Editing an antibody Fv against the transcriptional regulator BH0655

The target was BH0655, an uncharacterized HTH-type transcriptional regulator from Halalkalibacterium halodurans.

Target sequence: MSMAEYKGKVKNIQDTPFGYTLSLIGGKWKMVIIYLLAEDQPIRFKELKRQIGTITYKTLSSQLKELEADGLVKRKEYPQVPPKVEYSLTDKAGTLLPILEELCEWGVKNQNN

Starting binder, numbered sequentially along each chain: VH: QVELVQSGAEVKKPGESLKISCKGSGYDFTEYDIGWVRQAPGKGLEWMGEIDPKDGYTEYSPSFQGQVTISADKSISTAYLQWSSLKASDTAMYYCARDLGYGVALAYWGQGTLVTVSS VL: DIALTQPASVSGSPGQSITISCTGTSSVKLDEDFVSWYQQHPGKAPKLMIYEASKRPSGVSNRFSGSKSGNTASLTISGLQAEDEADYYCSSIDDIIDGMVFGGGTKLTVL

Every structure and effect on binding described here was computed, and is a plausible estimate rather than a measurement.

The first mutant combined VH E31Q with VL D98T and was predicted to bind less avidly than the starting design. VL D98 had formed a salt bridge with target K49, rested against target T56 and hydrogen-bonded to the backbone of target Y57. Threonine only grazed that patch, and the nearby salt bridge from VL D95 to target K58 also disappeared. VH Q31 kept the backbone hydrogen bond to target R44 while removing a negative charge near target E86. The lost aspartate therefore seemed the likelier cause, although neither edit was tested alone.

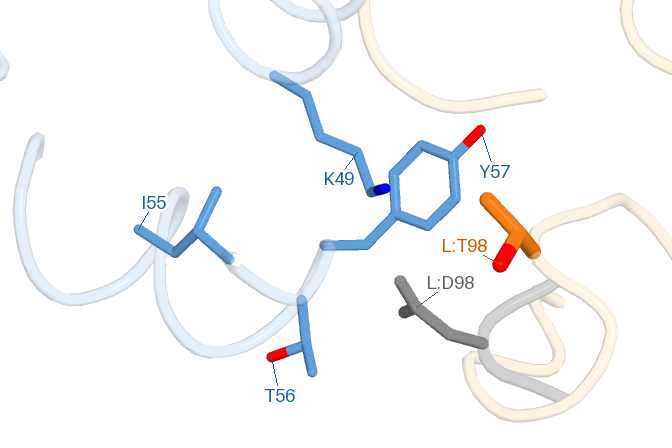
VL D98T beside target K49, I55, T56 and Y57, with the old side chain in gray, the new one in orange and target residues in blue. Throughout, dashed lines are the polar contacts of just the one model drawn; the text goes by what most predictions agree on, which may be fewer bonds.

Introducing VH L100N left the predicted affinity about where it had started. Asparagine lay against target P82, as leucine had at this CDR-H3 position. The loop gained hydrogen bonds to target K46, R75 and Q80, but gave up one to target S61 and some nonpolar contact. These changes may have cancelled out, and the edit was not kept.

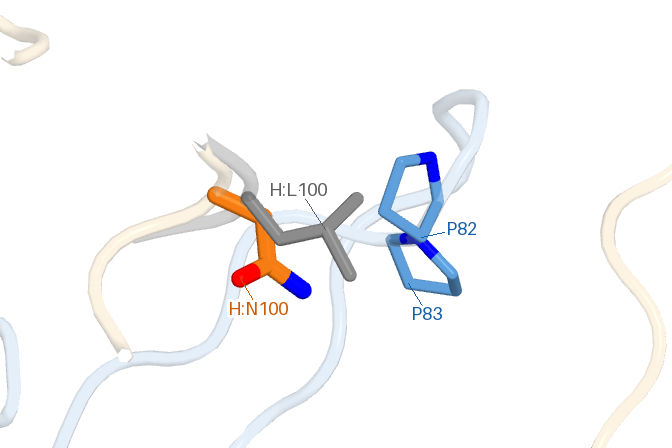
VH L100N beside target P82 and P83.

The pair VH Y57D and VL K29T was predicted to be roughly neutral for binding, so the starting design stayed in place. The VH tyrosine had leaned on target R50, which the shorter aspartate hardly reached, and that arginine lost its salt bridge with VH D55 while gaining one with VH D33. VL residue 29 bonded to target K58 through its backbone, which threonine could do as well as lysine.

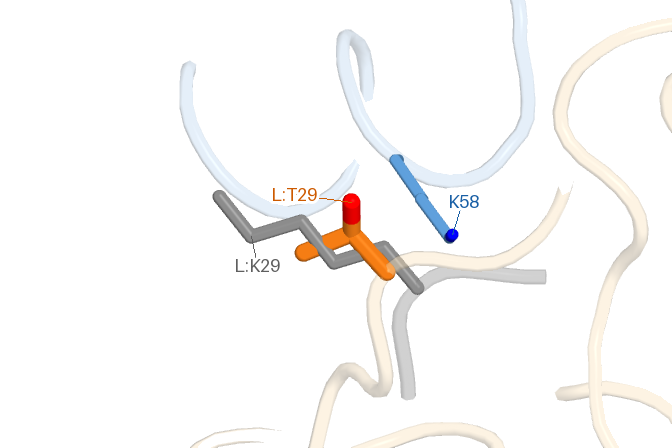
VL K29T beside target K58.

After VH G101D and VH V104L, modelled binding improved. Glycine, with no side chain, had only skimmed the target. Aspartate settled against target R44 and K46 and hydrogen-bonded to the backbone of target F45 and K46. A carboxylate suits such a site, where backbone amides can donate hydrogen bonds and basic side chains lie close by. The longer leucine at VH 104 kept the contact with target Y57 and also reached target K46. Either edit or both could have supplied the gain, and they were carried forward together in the best design so far.

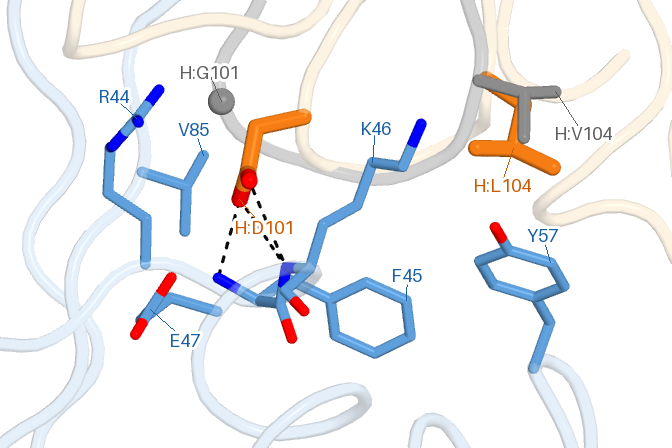
VH G101D and V104L among target R44, F45, K46, E47, Y57 and V85.

According to the prediction, adding VH Y57D alone gave a mutant that bound worse than the best design so far. This time the aspartate did form a salt bridge with target R50, but the tyrosine's contact was gone, as was the bridge from VH D55 to the same arginine. Farther away, VL D33 lost its hydrogen bond to target S61. With acidic residues already around target R50, another may have added too little to repay the loss of an aromatic ring in this background.

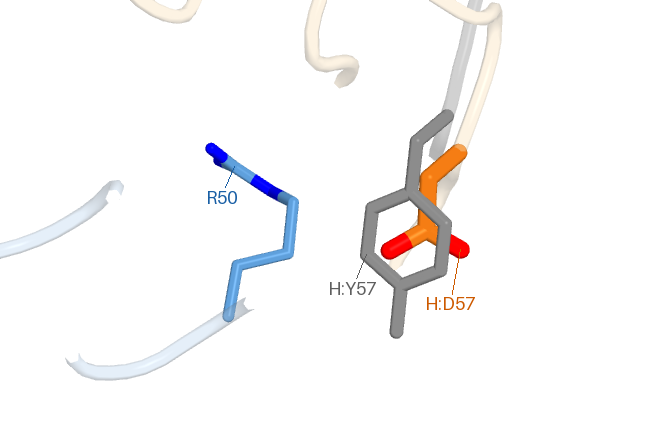
VH Y57D beside target R50.

The mutant with VH D101G and VH Y102R was computed to be a looser binder than the best design so far. Returning to glycine removed the hydrogen bonds to the backbone of target F45 and K46. Arginine preserved the tyrosine's contacts with target F45, S61 and V85 and added a hydrogen bond to target Y87, but it placed a positive charge near target K65 and R75. Lost anchoring and charge repulsion were both plausible causes, and this mutant could not separate them.

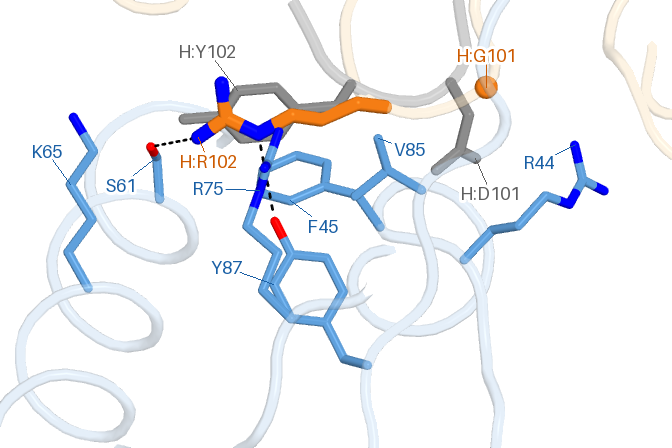
VH Y102R and D101G among target R44, F45, S61, K65, R75, V85 and Y87.

The binder with VH Y102L and VL D98Y was expected to bind far less avidly than the best design so far. Leucine still touched target F45, but lost the contact with target V85 and had no hydroxyl to bond with target S61. Tyrosine at VL 98 stayed against target T56, without the aspartate's salt bridge to target K49 or its bond to the backbone of target Y57. The unedited VH D101 also lost its hold on the target backbone. The large drop probably reflected polar contacts failing in CDR-H3 and CDR-L3 at once.

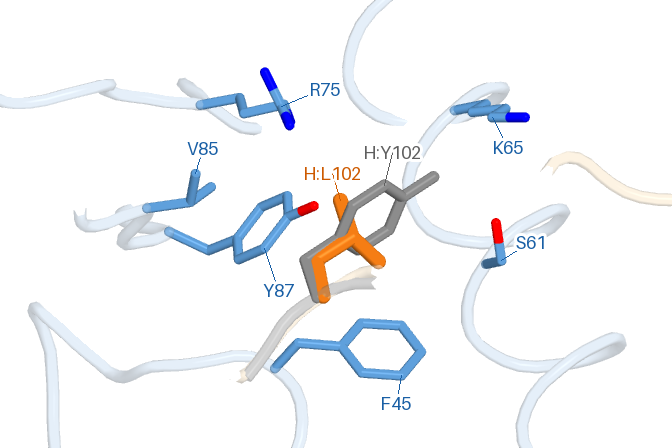
VH Y102L among target F45, S61, K65, R75, V85 and Y87.

Introducing VH A107D decreased the predicted affinity. Alanine's methyl group had sat against target P82, whereas aspartate left that residue and only brushed target P83. VH L100 also lost contact with target P82, although VH Y27 and Y32 gained it. A proline ring offers a carboxylate neither a positive charge nor a hydrogen bond donor, which may explain why an acid suited this patch poorly.

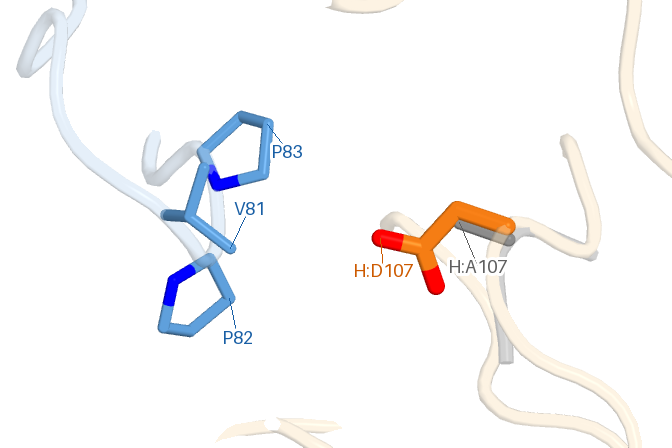
VH A107D beside target V81, P82 and P83.

Together, VH E50W and VH D99W were predicted to be about neutral relative to the best design so far, and were not kept. Both acids had formed salt bridges with target K46. In their place, VH W50 lay against target Y57 and hydrogen-bonded to it, while VH W99 scarcely met the target. Target K46 found other partners, touching VH D33 and forming a salt bridge with VH D52. That substitution by neighboring acids may have cushioned a drastic change in size and charge.

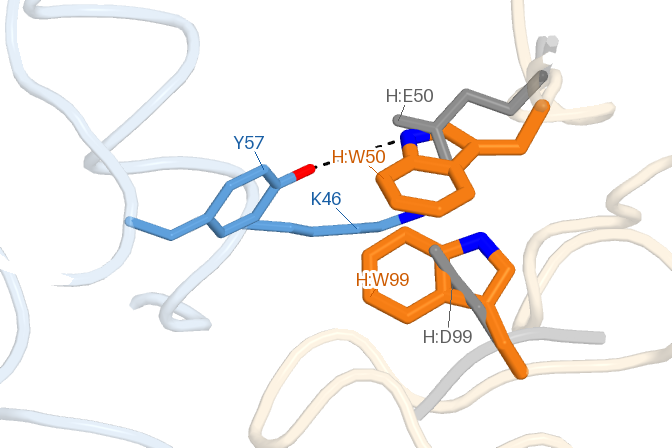
VH E50W and D99W beside target K46 and Y57.

After VL K29D and VL P57A, modelled binding improved slightly, and both edits joined the best design so far. Aspartate kept the backbone hydrogen bond to target K58. In CDR-L2, proline had made no steady contact, whereas alanine lightly touched target V81. VL Y51 also came against that valine, while VH Y108 lost a hydrogen bond to its backbone. Reversing a charge near a target lysine may have helped, as may relaxing the loop, but the contacts gave no clear answer.

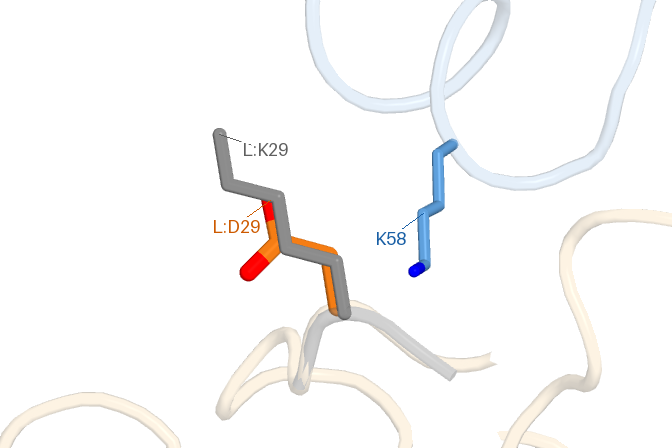
VL K29D beside target K58.

According to the prediction, the mutant with VH L104I and VL E32Y bound far worse than the best design so far. Isoleucine kept leucine's contacts with target K46 and Y57 and added target F45, while the new tyrosine reached target K58 from a position with no steady contact before. Those local gains did not explain the result. Elsewhere, however, VH D101 lost its bond to the backbone of target F45, and the salt bridges from VH E31 to target K84 and from VH D33 to target K46 broke. Isoleucine's branching near the backbone, or the exchange of an acid for a bulky ring, may have shifted the wider fit.

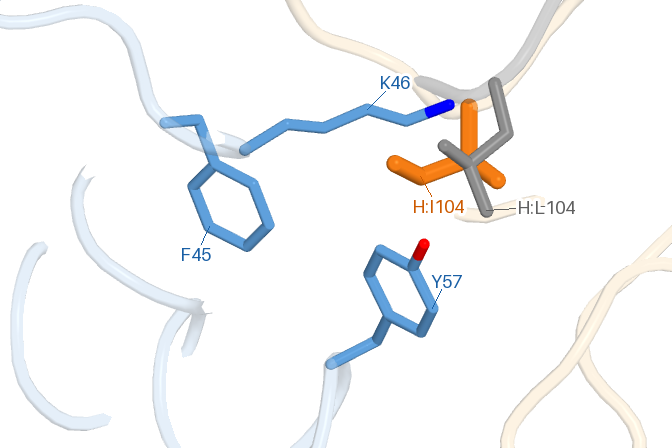
VH L104I beside target F45, K46 and Y57.

The VH L100V mutant was computed to be a slightly tighter binder and became the best design so far. Valine rested on target P82 just as leucine had, and the gains appeared elsewhere. VH D33 formed a salt bridge with target R44, VH E59 hydrogen-bonded to target Y57, and VH Y102 nestled against target S61. Since leucine, asparagine and valine all reached the proline, the small benefit may have come from valine's compact shape letting its neighbors settle.

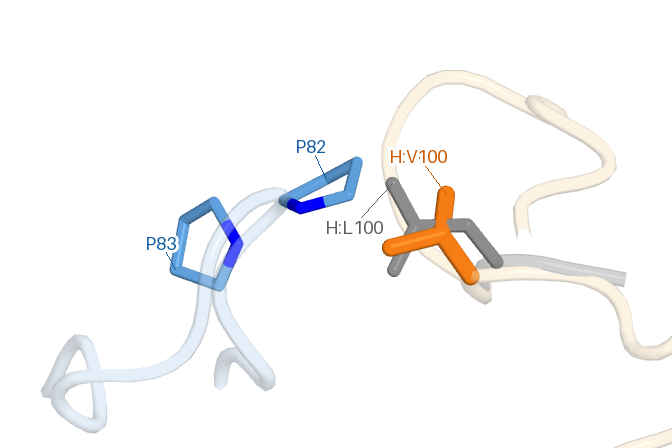
VH L100V beside target P82 and P83.

The binder with VL A57Y was expected to bind about as avidly as the best design so far, and alanine was retained. Tyrosine spread across target V81 and P82, where alanine had only skimmed the valine. However, the salt bridges from VH D33 and D52 to target R44 were lost, along with the bond from VH E59 to target Y57. Better local coverage was apparently offset elsewhere.

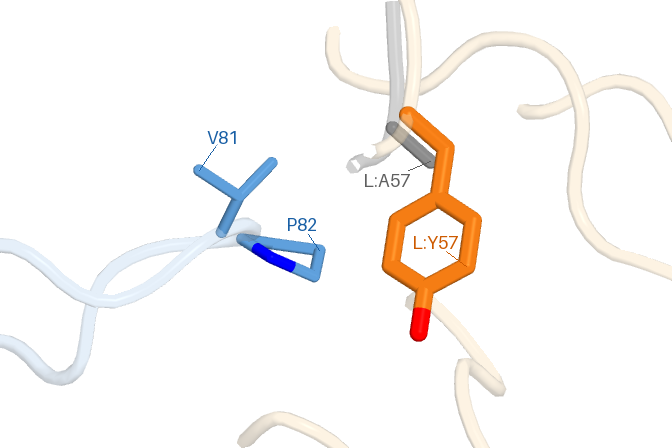
VL A57Y beside target V81 and P82.

Introducing VH E31D and VH Y57S left the predicted affinity essentially unchanged, and neither was carried forward. The shorter acid kept the salt bridge with target K84 and made a backbone hydrogen bond to target R44. Serine gave up most of the tyrosine's contact with target R50, which lost VH D55 as a partner but paired with VH D33 and E50. The surrounding acids may again have compensated.

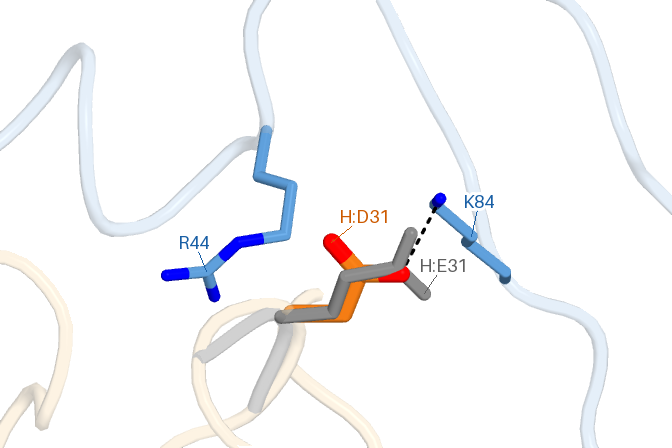
VH E31D beside target R44 and K84.

VL D29T was predicted to be about neutral relative to the best design so far, so aspartate stayed. The hydrogen bond to target K58 persisted, although CDR-H3 lost some contact with target F45 and V85. Lysine, aspartate and threonine had all made this bond through the backbone, and the result suggested that a negative charge at VL 29 was not essential.

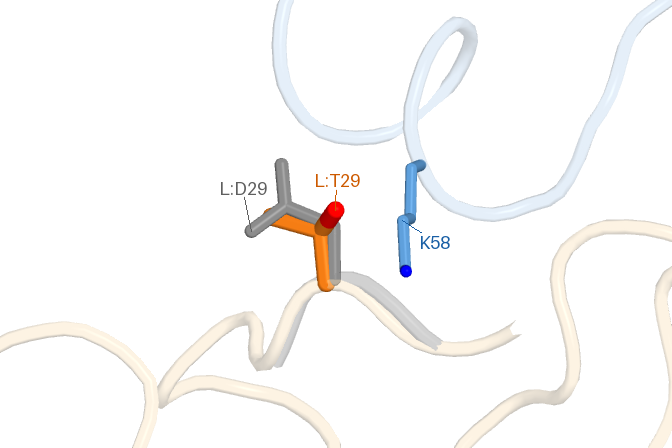
VL D29T beside target K58.

After VH Y57D and VH L104T, modelled binding was slightly reduced, and the edits were dropped. Aspartate hardly reached target R50, which traded its salt bridges with VH D52 and D55 for ones with VH D33 and E50. Threonine still met target K46 and Y57, but offered less nonpolar surface than leucine. VH Y57D had been unfavorable alone, so the decline could not be pinned on threonine.

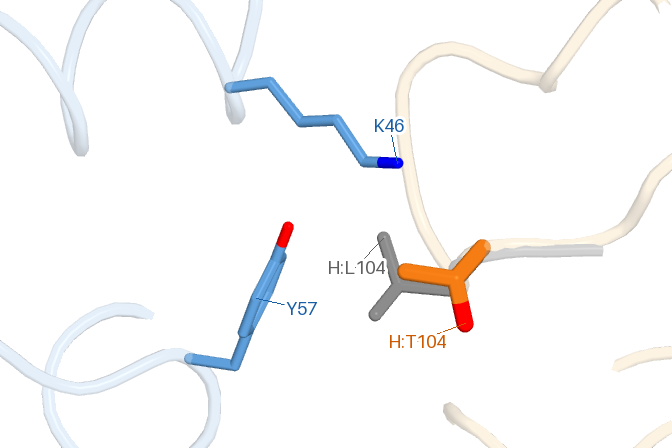
VH L104T beside target K46 and Y57.

The best design overall carried VH L100V, G101D and V104L with VL K29D and P57A. It was predicted to bind far better than the starting design, and its interface was modelled with confidence.

Final sequence: VH: QVELVQSGAEVKKPGESLKISCKGSGYDFTEYDIGWVRQAPGKGLEWMGEIDPKDGYTEYSPSFQGQVTISADKSISTAYLQWSSLKASDTAMYYCARDVDYGLALAYWGQGTLVTVSS VL: DIALTQPASVSGSPGQSITISCTGTSSVDLDEDFVSWYQQHPGKAPKLMIYEASKRASGVSNRFSGSKSGNTASLTISGLQAEDEADYYCSSIDDIIDGMVFGGGTKLTVL

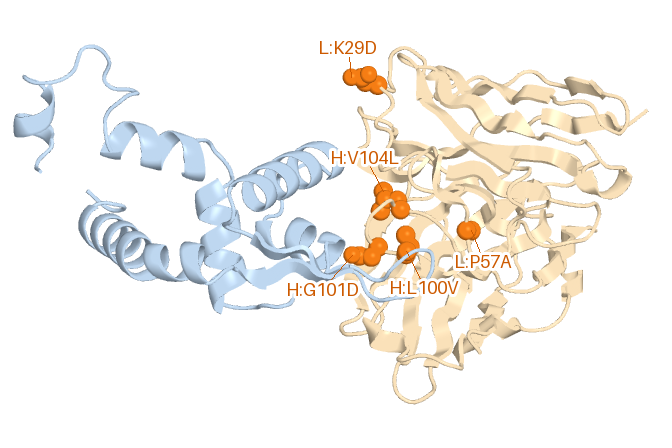
The whole final complex, with the target in pale blue, the binder in pale orange and the side chains that differ from the start as orange spheres.

Taken together, the predictions favored a binder that met this target's basic residues with well-placed acids. The clearest gain came from VH D101 and L104 as a pair, with the aspartate holding the backbone of target F45 and K46 beside target R44, and the leucine spanning target K46 and Y57. The best design also retained VH Y102 against target F45, S61 and V85, and VL D98 at target K49 and the backbone of target Y57. Every mutant that replaced either fared worse, though always alongside another edit. VL F34 and I93 supplied nonpolar contact around target Y57 and K58, while VL D33 and D95 paired with target K65 and K58, respectively, but these positions were never varied.

At target P82, the predictions favored small nonpolar side chains, with valine at VH 100 and alanine at VH 107. Around target K46 and R50, they favored a cluster of acids that seemed able to stand in for one another, and no replacement improved on tyrosine at VH 57. VL 29 and VL 57 tolerated quite different side chains. The predictions argued against aspartate at VH 107 or VH 57 and, less certainly because the edits were paired, against arginine or leucine at VH 102, isoleucine at VH 104 and tyrosine at VL 32. Above all, they favored preserving the hold of VH D101 on the target backbone, which was disrupted in both of the largest predicted declines.